# Reading a minibinder interface, one side chain at a time

The target is bacterial 6-carboxy-5,6,7,8-tetrahydropterin synthase.

Target sequence: MLLRKEFTFDAAHNLVEYHGKCERLHGHTYKLAVTLKGIPDKEGMIIDFCEVSSLVREKVVSKLDHAYLNDIVPQPTAEYIARWVWEQVEEPLRRPNCTLWSVEVWETATSCAVLTAEDFDRA

Starting minibinder: GYNFDPDRSPRAAYDYLYRRVRGDPRLARVLRILEGTLTRVLRDGRASDRYRFRRLAEAIDYASQ

Co-folded model of the target and the binder:
């Protein structure tokens, strides 16, 4: 069973190079989705949504919101932001009955990167 | 000339950048984000919010030259 919680934050970035080009500074309202995979416990919960919100706000949103992302994630593409988010929350969200399943980072309403547990099994 | 110093005078740095980059749709959103960071600096004055303000202000200054 999957449990999903969504967050938003506003941040600015510039990408240093793409095919030798440097993108100019711009901002986004990002959407972040954190999905856990697990089995409900005795109380019928995979994990408490309030606990997920508190952990993700503390570990991620409080650091990225209203920030210049290049100071936090050196090449702040949606893909690398998703990886950074995963690294911040995987252990804090781990429970005997659930693990982190995916992190989604949306730069726009229609464009996102999705990082899953399977991506870490490939070299 | 004006000496751009976002650490010493965050409000003055914001006003300087606002005048220079208004009318650029790309930088208008970034300037709104900077304004939000300014609000945090003026409310609490925490070192982390001042650092974020300075770095973002410097990035806008560089991008608009």
């Amino acid at each position: 069973m999957l449990l999903r919680k969504e967050f938003t934050f506003d941040a600015a970035h510039n990408l240093v190079e793409y095919h030798g080009k440097c993108e100019r500074l711009h901002g986004h309202t990002y959407k972040l989705a954190v999905t856990l995979k697990g089995i409900p416990d005795k109380e019928g919960m995979i994990i408490d949504f309030c606990e997920v919100s508190s952990l993700v706000r503390e570990k991620v949103v409080s650091k990225l919101d209203h920030a210049y992302l290049n100071d936090i994630v050196p090449q702040p593409t949606a893909e690398y932001i998703a990886r950074w988010v995963w690294e911040q929350v995987e252990e804090p969200l781990r429970r005997p009955n659930c693990t982190l399943w995916s992190v989604e980072v949306w730069e726009t309403a229609t464009s996102c990167a999705v990082l899953t547990a399977e991506d870490f099994d490939r070299a | 000339g004006y000496n751009f110093d976002p650490d010493r005078s965050p409000r003055a740095a914001y006003d300087y950048l606002y005048r220079r980059v208004r009318g650029d749709p790309r930088l208008a959103r970034v300037l709104r984000i900077l304004e939000g960071t300014l609000t945090r600096v003026l409310r609490d004055g925490r070192a982390s919010d001042r650092y974020r303000f300075r770095r973002l202000a410097e990035a806008i200054d560089y991008a608009s030259q």

All structures and binding outcomes here are computational predictions, and none has been measured.

## The surface around target L25

The first candidate carries V30K. In the starting design, our initial baseline, V30 sits on the binder's second helix against target A12, L25 and H26. The V30K variant is predicted to lose a great deal of affinity. No reliable bound arrangement emerges, probably because a long, charged lysine fits poorly where a compact, nonpolar valine was sheltered. Valine stays.

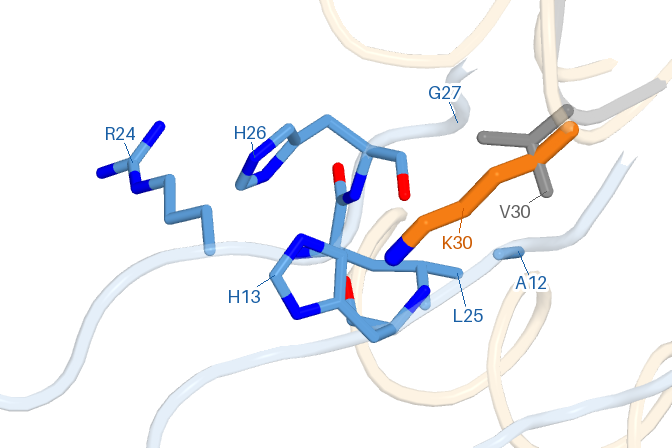
V30K is overlaid on the baseline pose near target A12, L25 and H26, with the old side chain in gray, the new one in orange and target residues in blue. The close-ups each come from a single predicted structure, whose polar contacts are dashed; the discussion ignores those that don't recur across predictions.

A59V enlarges an alanine on the third helix that rests against target L25 and Y68. The prediction classes this substitution as affinity-preserving. Valine touches the same two residues, while binder I60 loses contact with L25. There seems to be room for a little more bulk but no reward for it, so the baseline keeps alanine.

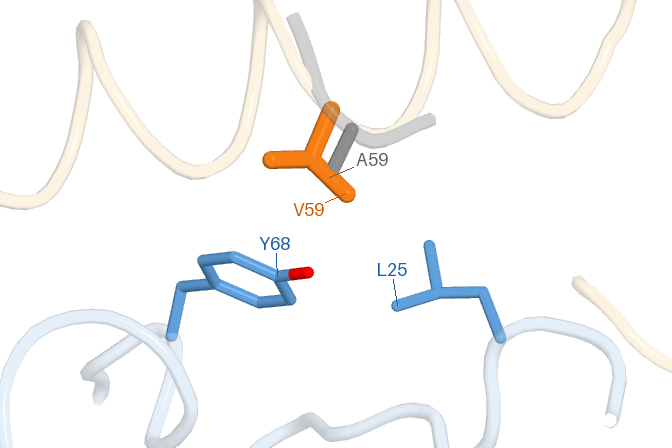
A59V is shown beside target L25 and Y68.

## Along target residues 62 to 71

R52Q replaces a third-helix arginine that hydrogen-bonds to the backbone of target S62 and lies against K63 and A67. The modelled binder grips the target about as firmly as the baseline. Glutamine keeps the A67 contact and bonds to the backbone of target Y68 instead. Elsewhere, binder Y51 gains a hydrogen bond to target D71 and binder R40 loses one to target H66. These and other shifts may cancel out, and the substitution is set aside.

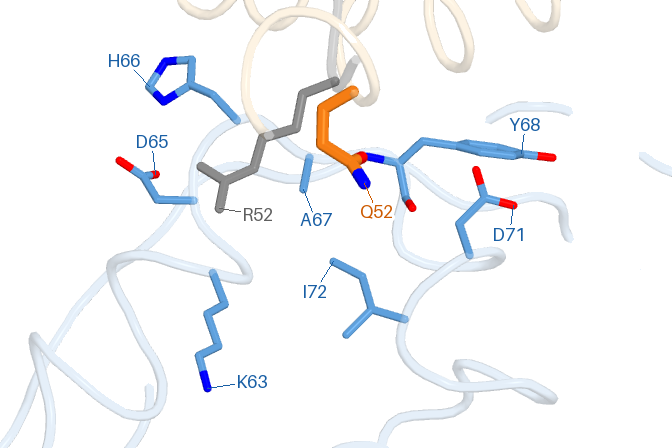
R52Q is shown with target K63, A67, Y68 and D71.

R52K puts lysine in place of the same arginine, beside target S62, K63 and A67. This candidate is expected to surpass the baseline in binding by a wide margin. Lysine hydrogen-bonds to the target backbone at both S62 and D65 and still touches A67, while binder R40 gives up its own bond to the D65 backbone. Lysine's compact charged tip plausibly fits between the backbone carbonyls better than arginine's broad one or glutamine's neutral amide. R52K joins the baseline.

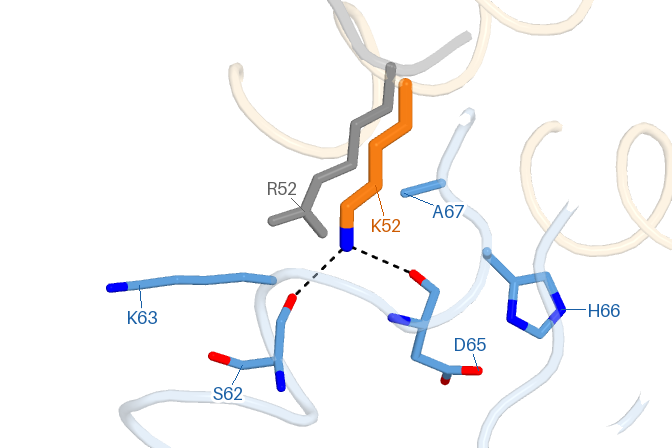
R52K is shown with target S62, D65 and A67.

One helical turn along, R55V removes an arginine that leans on target D71 and forms a salt bridge with it. Predicted binding is sharply down against the baseline. The variant cannot be placed on the target with confidence. A likely cause is that valine has neither the reach nor the charge to pair with aspartate, and R55 is retained.

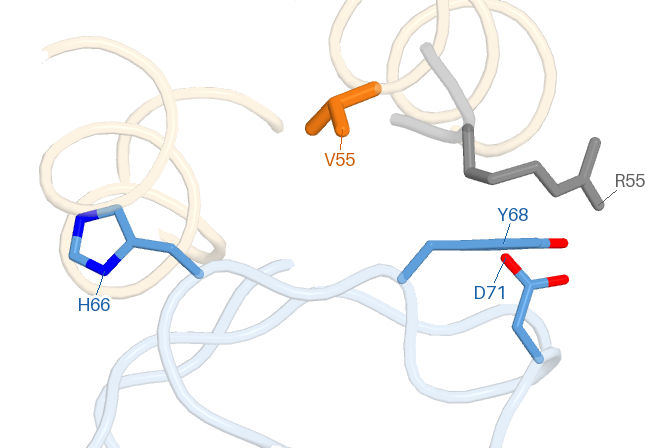
R55V is overlaid on the baseline pose near target Y68 and D71.

R55E reverses the charge of that same partner of target D71. The variant loses much of its predicted affinity. Glutamate still touches D71, but the salt bridge gives way to two neighboring negative charges. Together with the valine result, this suggests that the position needs a positive charge as well as contact. Arginine stays.

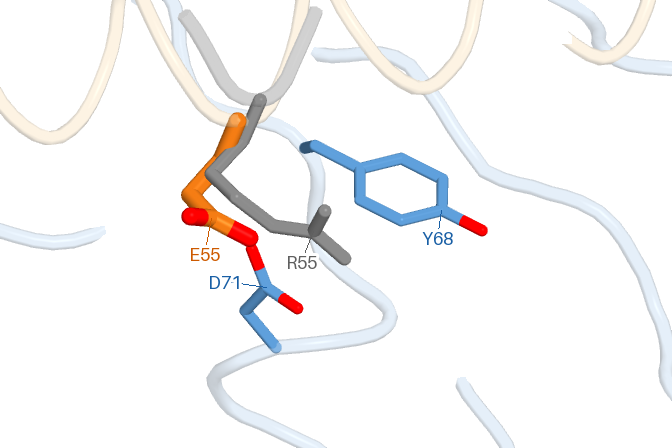
R55E is shown beside target Y68 and D71.

## The rim and the loop around target H66

Y62V changes a third-helix tyrosine that has no consistent contact with the target. It is computed to be affinity-preserving. Valine makes no lasting contact either, which probably explains the indifference, and the baseline is unchanged.

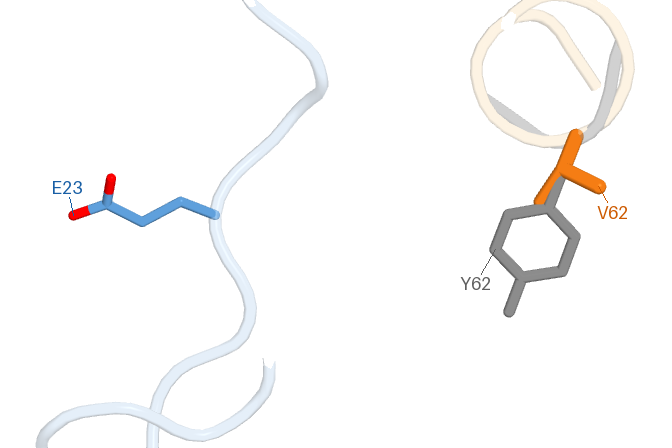
Y62V is shown with target E23.

On the second helix, R40I replaces an arginine that forms a salt bridge with target D65 and both hydrogen-bonds to and rests on H66. The resulting binder is predicted to grip far less firmly. It has no convincing docked structure. Isoleucine can supply neither polar interaction, so their loss is the likely explanation. R40 remains.

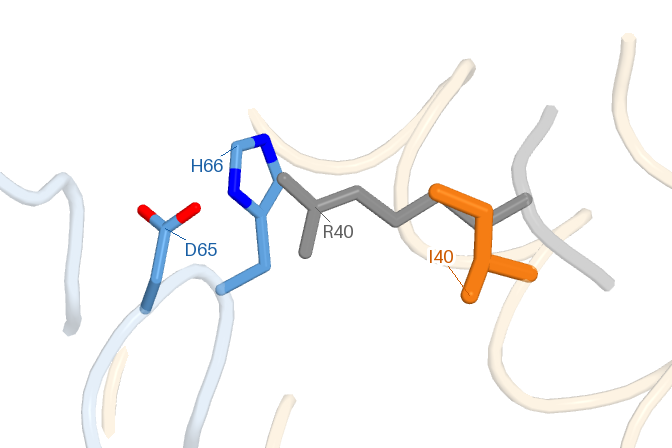
R40I is overlaid on the baseline pose beside target D65 and H66.

Y51N shortens a third-helix residue that only grazes target D71. This candidate is expected to roughly equal the baseline in binding. Asparagine finds no stable partner, and the tyrosine apparently had little to lose. The substitution is not carried forward.

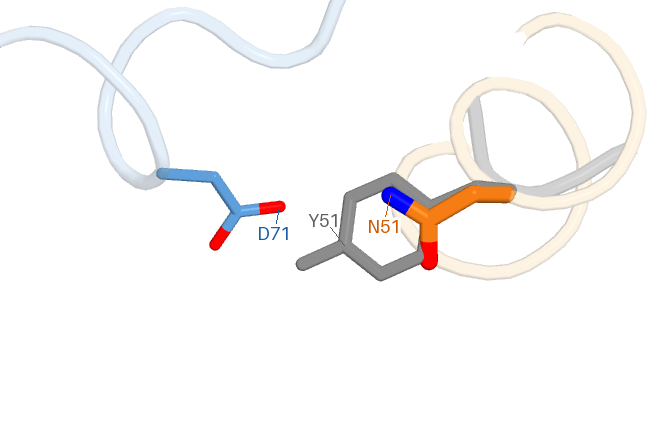
Y51N is shown with target D71.

G36E adds a side chain to the second helix where glycine hardly reaches target H66. Predicted binding is up against the baseline. Glutamate hydrogen-bonds to H66, and binder K52 now touches that histidine too, although binder T37 loses its bond to the H66 backbone. The new acid also sits near the like charge of target D10. The added contacts, perhaps helped by glutamate's greater preference for helices, seem to outweigh these costs. G36E joins R52K in the baseline.

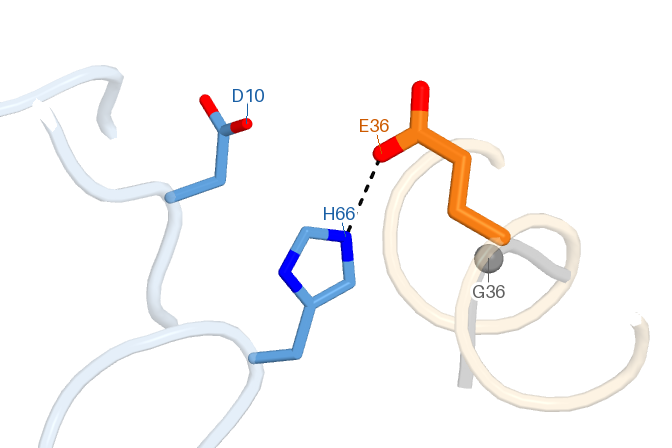
G36E is shown with target D10 and H66.

## Across the target's strands

The next candidate combines V30Y and R40T. Binder V30 nestles against target A12, L25 and H26, while binder R40 engages target D65 and H66. The double variant is predicted to lose affinity heavily and is dropped. With no trustworthy bound structure, neither substitution can be singled out. Tyrosine may crowd the valine's site, and threonine, like isoleucine before it, cannot form the salt bridge.

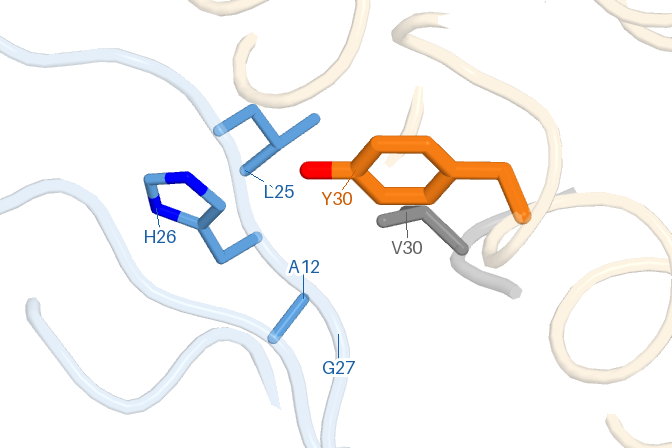
V30Y is overlaid on the baseline pose among target A12, L25, H26 and G27.

R29A trims a second-helix arginine that lies across target G27 and H28. The prediction marks it as affinity-preserving. Alanine keeps only the G27 contact, suggesting that the rest of the arginine offers little net benefit. The baseline stays as it is.

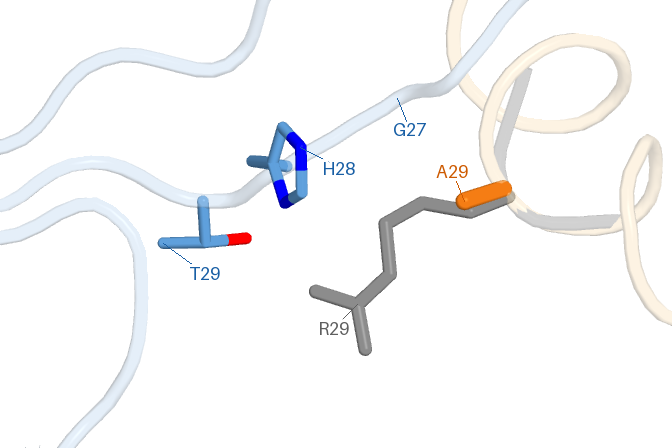
R29A is shown with target G27, H28 and T29.

R26H and R29M arrive together on the second helix. Binder R26 sits near the like charge of target R24, and binder R29 covers target G27 and H28. The pair yields a binder modelled to grip more firmly than the baseline. Methionine extends the contact along the strand to target T29, while the new histidine only brushes target L25 and H26. Reduced repulsion, better packing or both could be responsible, since neither substitution is tested alone. Both enter the baseline.

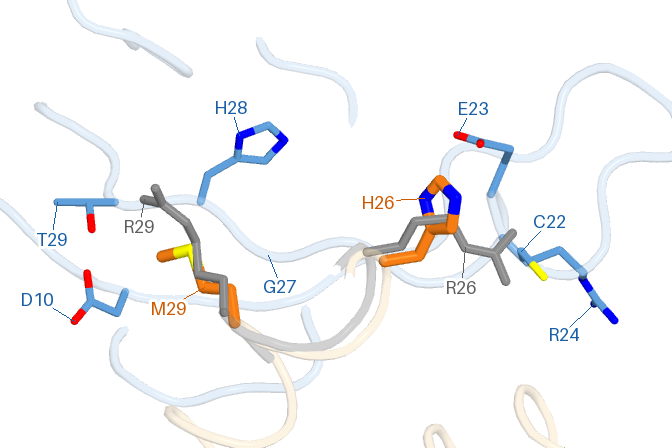
R26H and R29M are shown with target R24, G27, H28 and T29.

Another pair is I33H and Y51S. Binder I33, on the second helix, fits against target D10, A11 and H66, whereas binder Y51 just skims target D71. This candidate is expected to fall short of the baseline in binding. Histidine keeps D10 and A11 but loses H66, and serine makes no steady contact. Binder M29 also loses target T29, and binder K52 loses target H66. The earlier tolerance of Y51N points toward I33H as the cause, without proving it. Neither is kept.

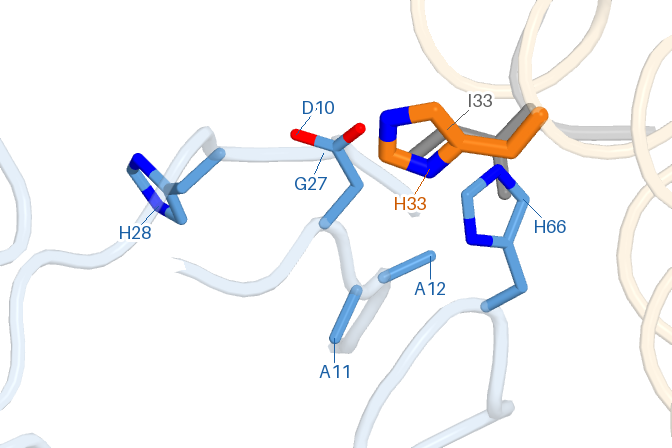
I33H is shown with target D10, A11 and H66.

## Against target H66, A67 and Y68

L56H alters a third-helix leucine seated against target A67 and Y68. Computed binding is far down against the baseline. Yet histidine touches target H66, A67 and Y68 and hydrogen-bonds to the backbone of the first two, so the contacts alone do not explain the result. One possibility is that removing a polar ring from water costs more than those bonds repay. Leucine stays.

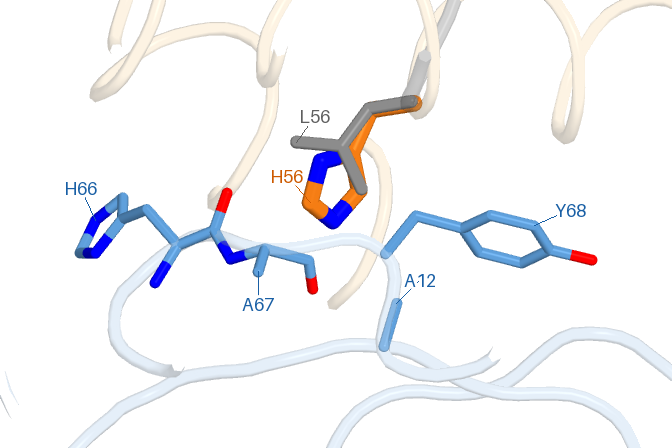
L56H is shown with target H66, A67 and Y68.

E36S and K52Q revisit two adopted positions. Binder E36 hydrogen-bonds to target H66 near D10, while binder K52 bonds to the backbone of target S62 and D65 and touches H66 and A67. This variant suffers a large predicted loss of affinity. Serine touches H66 without a hydrogen bond, and glutamine keeps only the D65 backbone bond. Binder L56 also loses target A67 and Y68, although binder M29 gains target D10. A looser hold on the loop is the likely reason, but each substitution's share is unknown. Both are discarded.

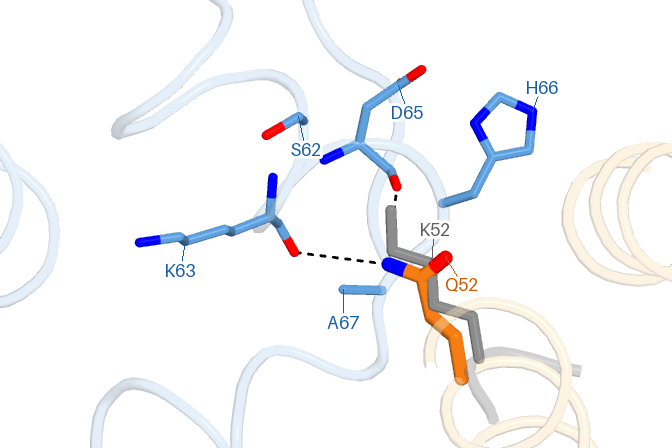
K52Q is shown with target S62, D65, H66 and A67.

L56F swaps the leucine beside target A67 and Y68 for a larger aromatic residue. It is predicted to be affinity-lowering. Phenylalanine touches target A12, H66 and A67 but misses Y68, and binder K52 loses its H66 contact. Since both a polar and a nonpolar ring do worse here, leucine's shape probably matters along with its hydrophobicity. L56 is retained.

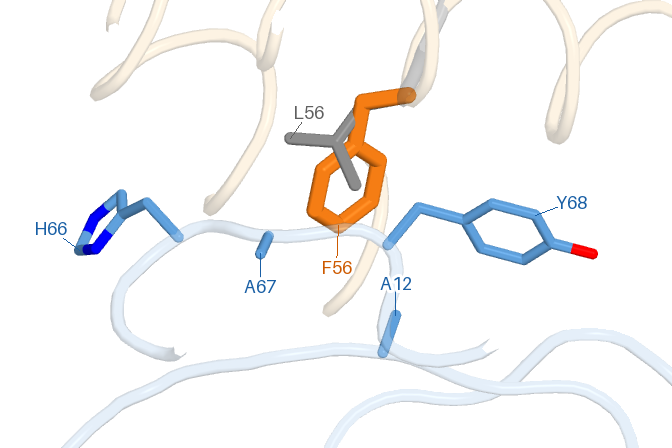
L56F is shown with target A12, H66, A67 and Y68.

## The interface as a whole

The best design of the series carries R26H, R29M, G36E and R52K. Its modelled interface is confident, and its predicted binding is far better than that of the starting design.

Final sequence: GYNFDPDRSPRAAYDYLYRRVRGDPHLAMVLRILEETLTRVLRDGRASDRYKFRRLAEAIDYASQ

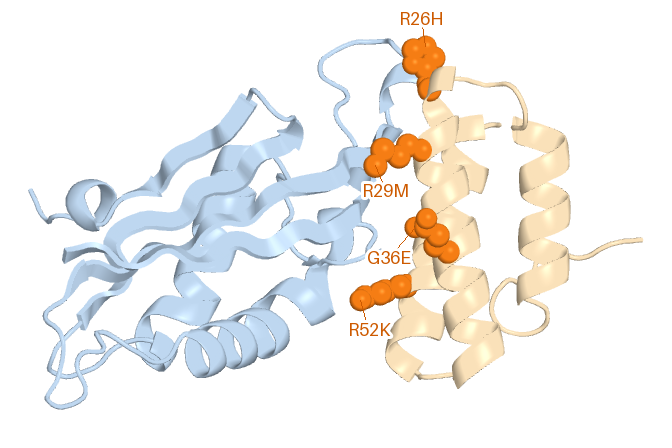
The final complex has the target in pale blue and the binder in pale orange, with orange spheres marking side chains that differ from the start.

The predictions favor a nonpolar center on the binder's second and third helices. That means a compact V30 against target A12, L25 and H26, a branched I33 reaching from the target's D10 and A11 to H66, and leucine at 56 against target A67 and Y68. Binder L27, A59 and A63 surround target L25.

Around that center, they favor specific polar partners: binder R40 for target D65 and H66, binder R55 for target D71, lysine at 52 for the target backbone at S62 and D65, and glutamate at 36 for target H66. Histidine at binder position 26 and methionine at 29 are favored as a pair, while positions 51 and 62 appear to contribute little.

They argue against charge at binder position 30, rings at 56 and removal of the salt bridges at 40 and 55. Less certainly, because these come only in pairs, they also disfavor a bulky ring at 30 and histidine at 33.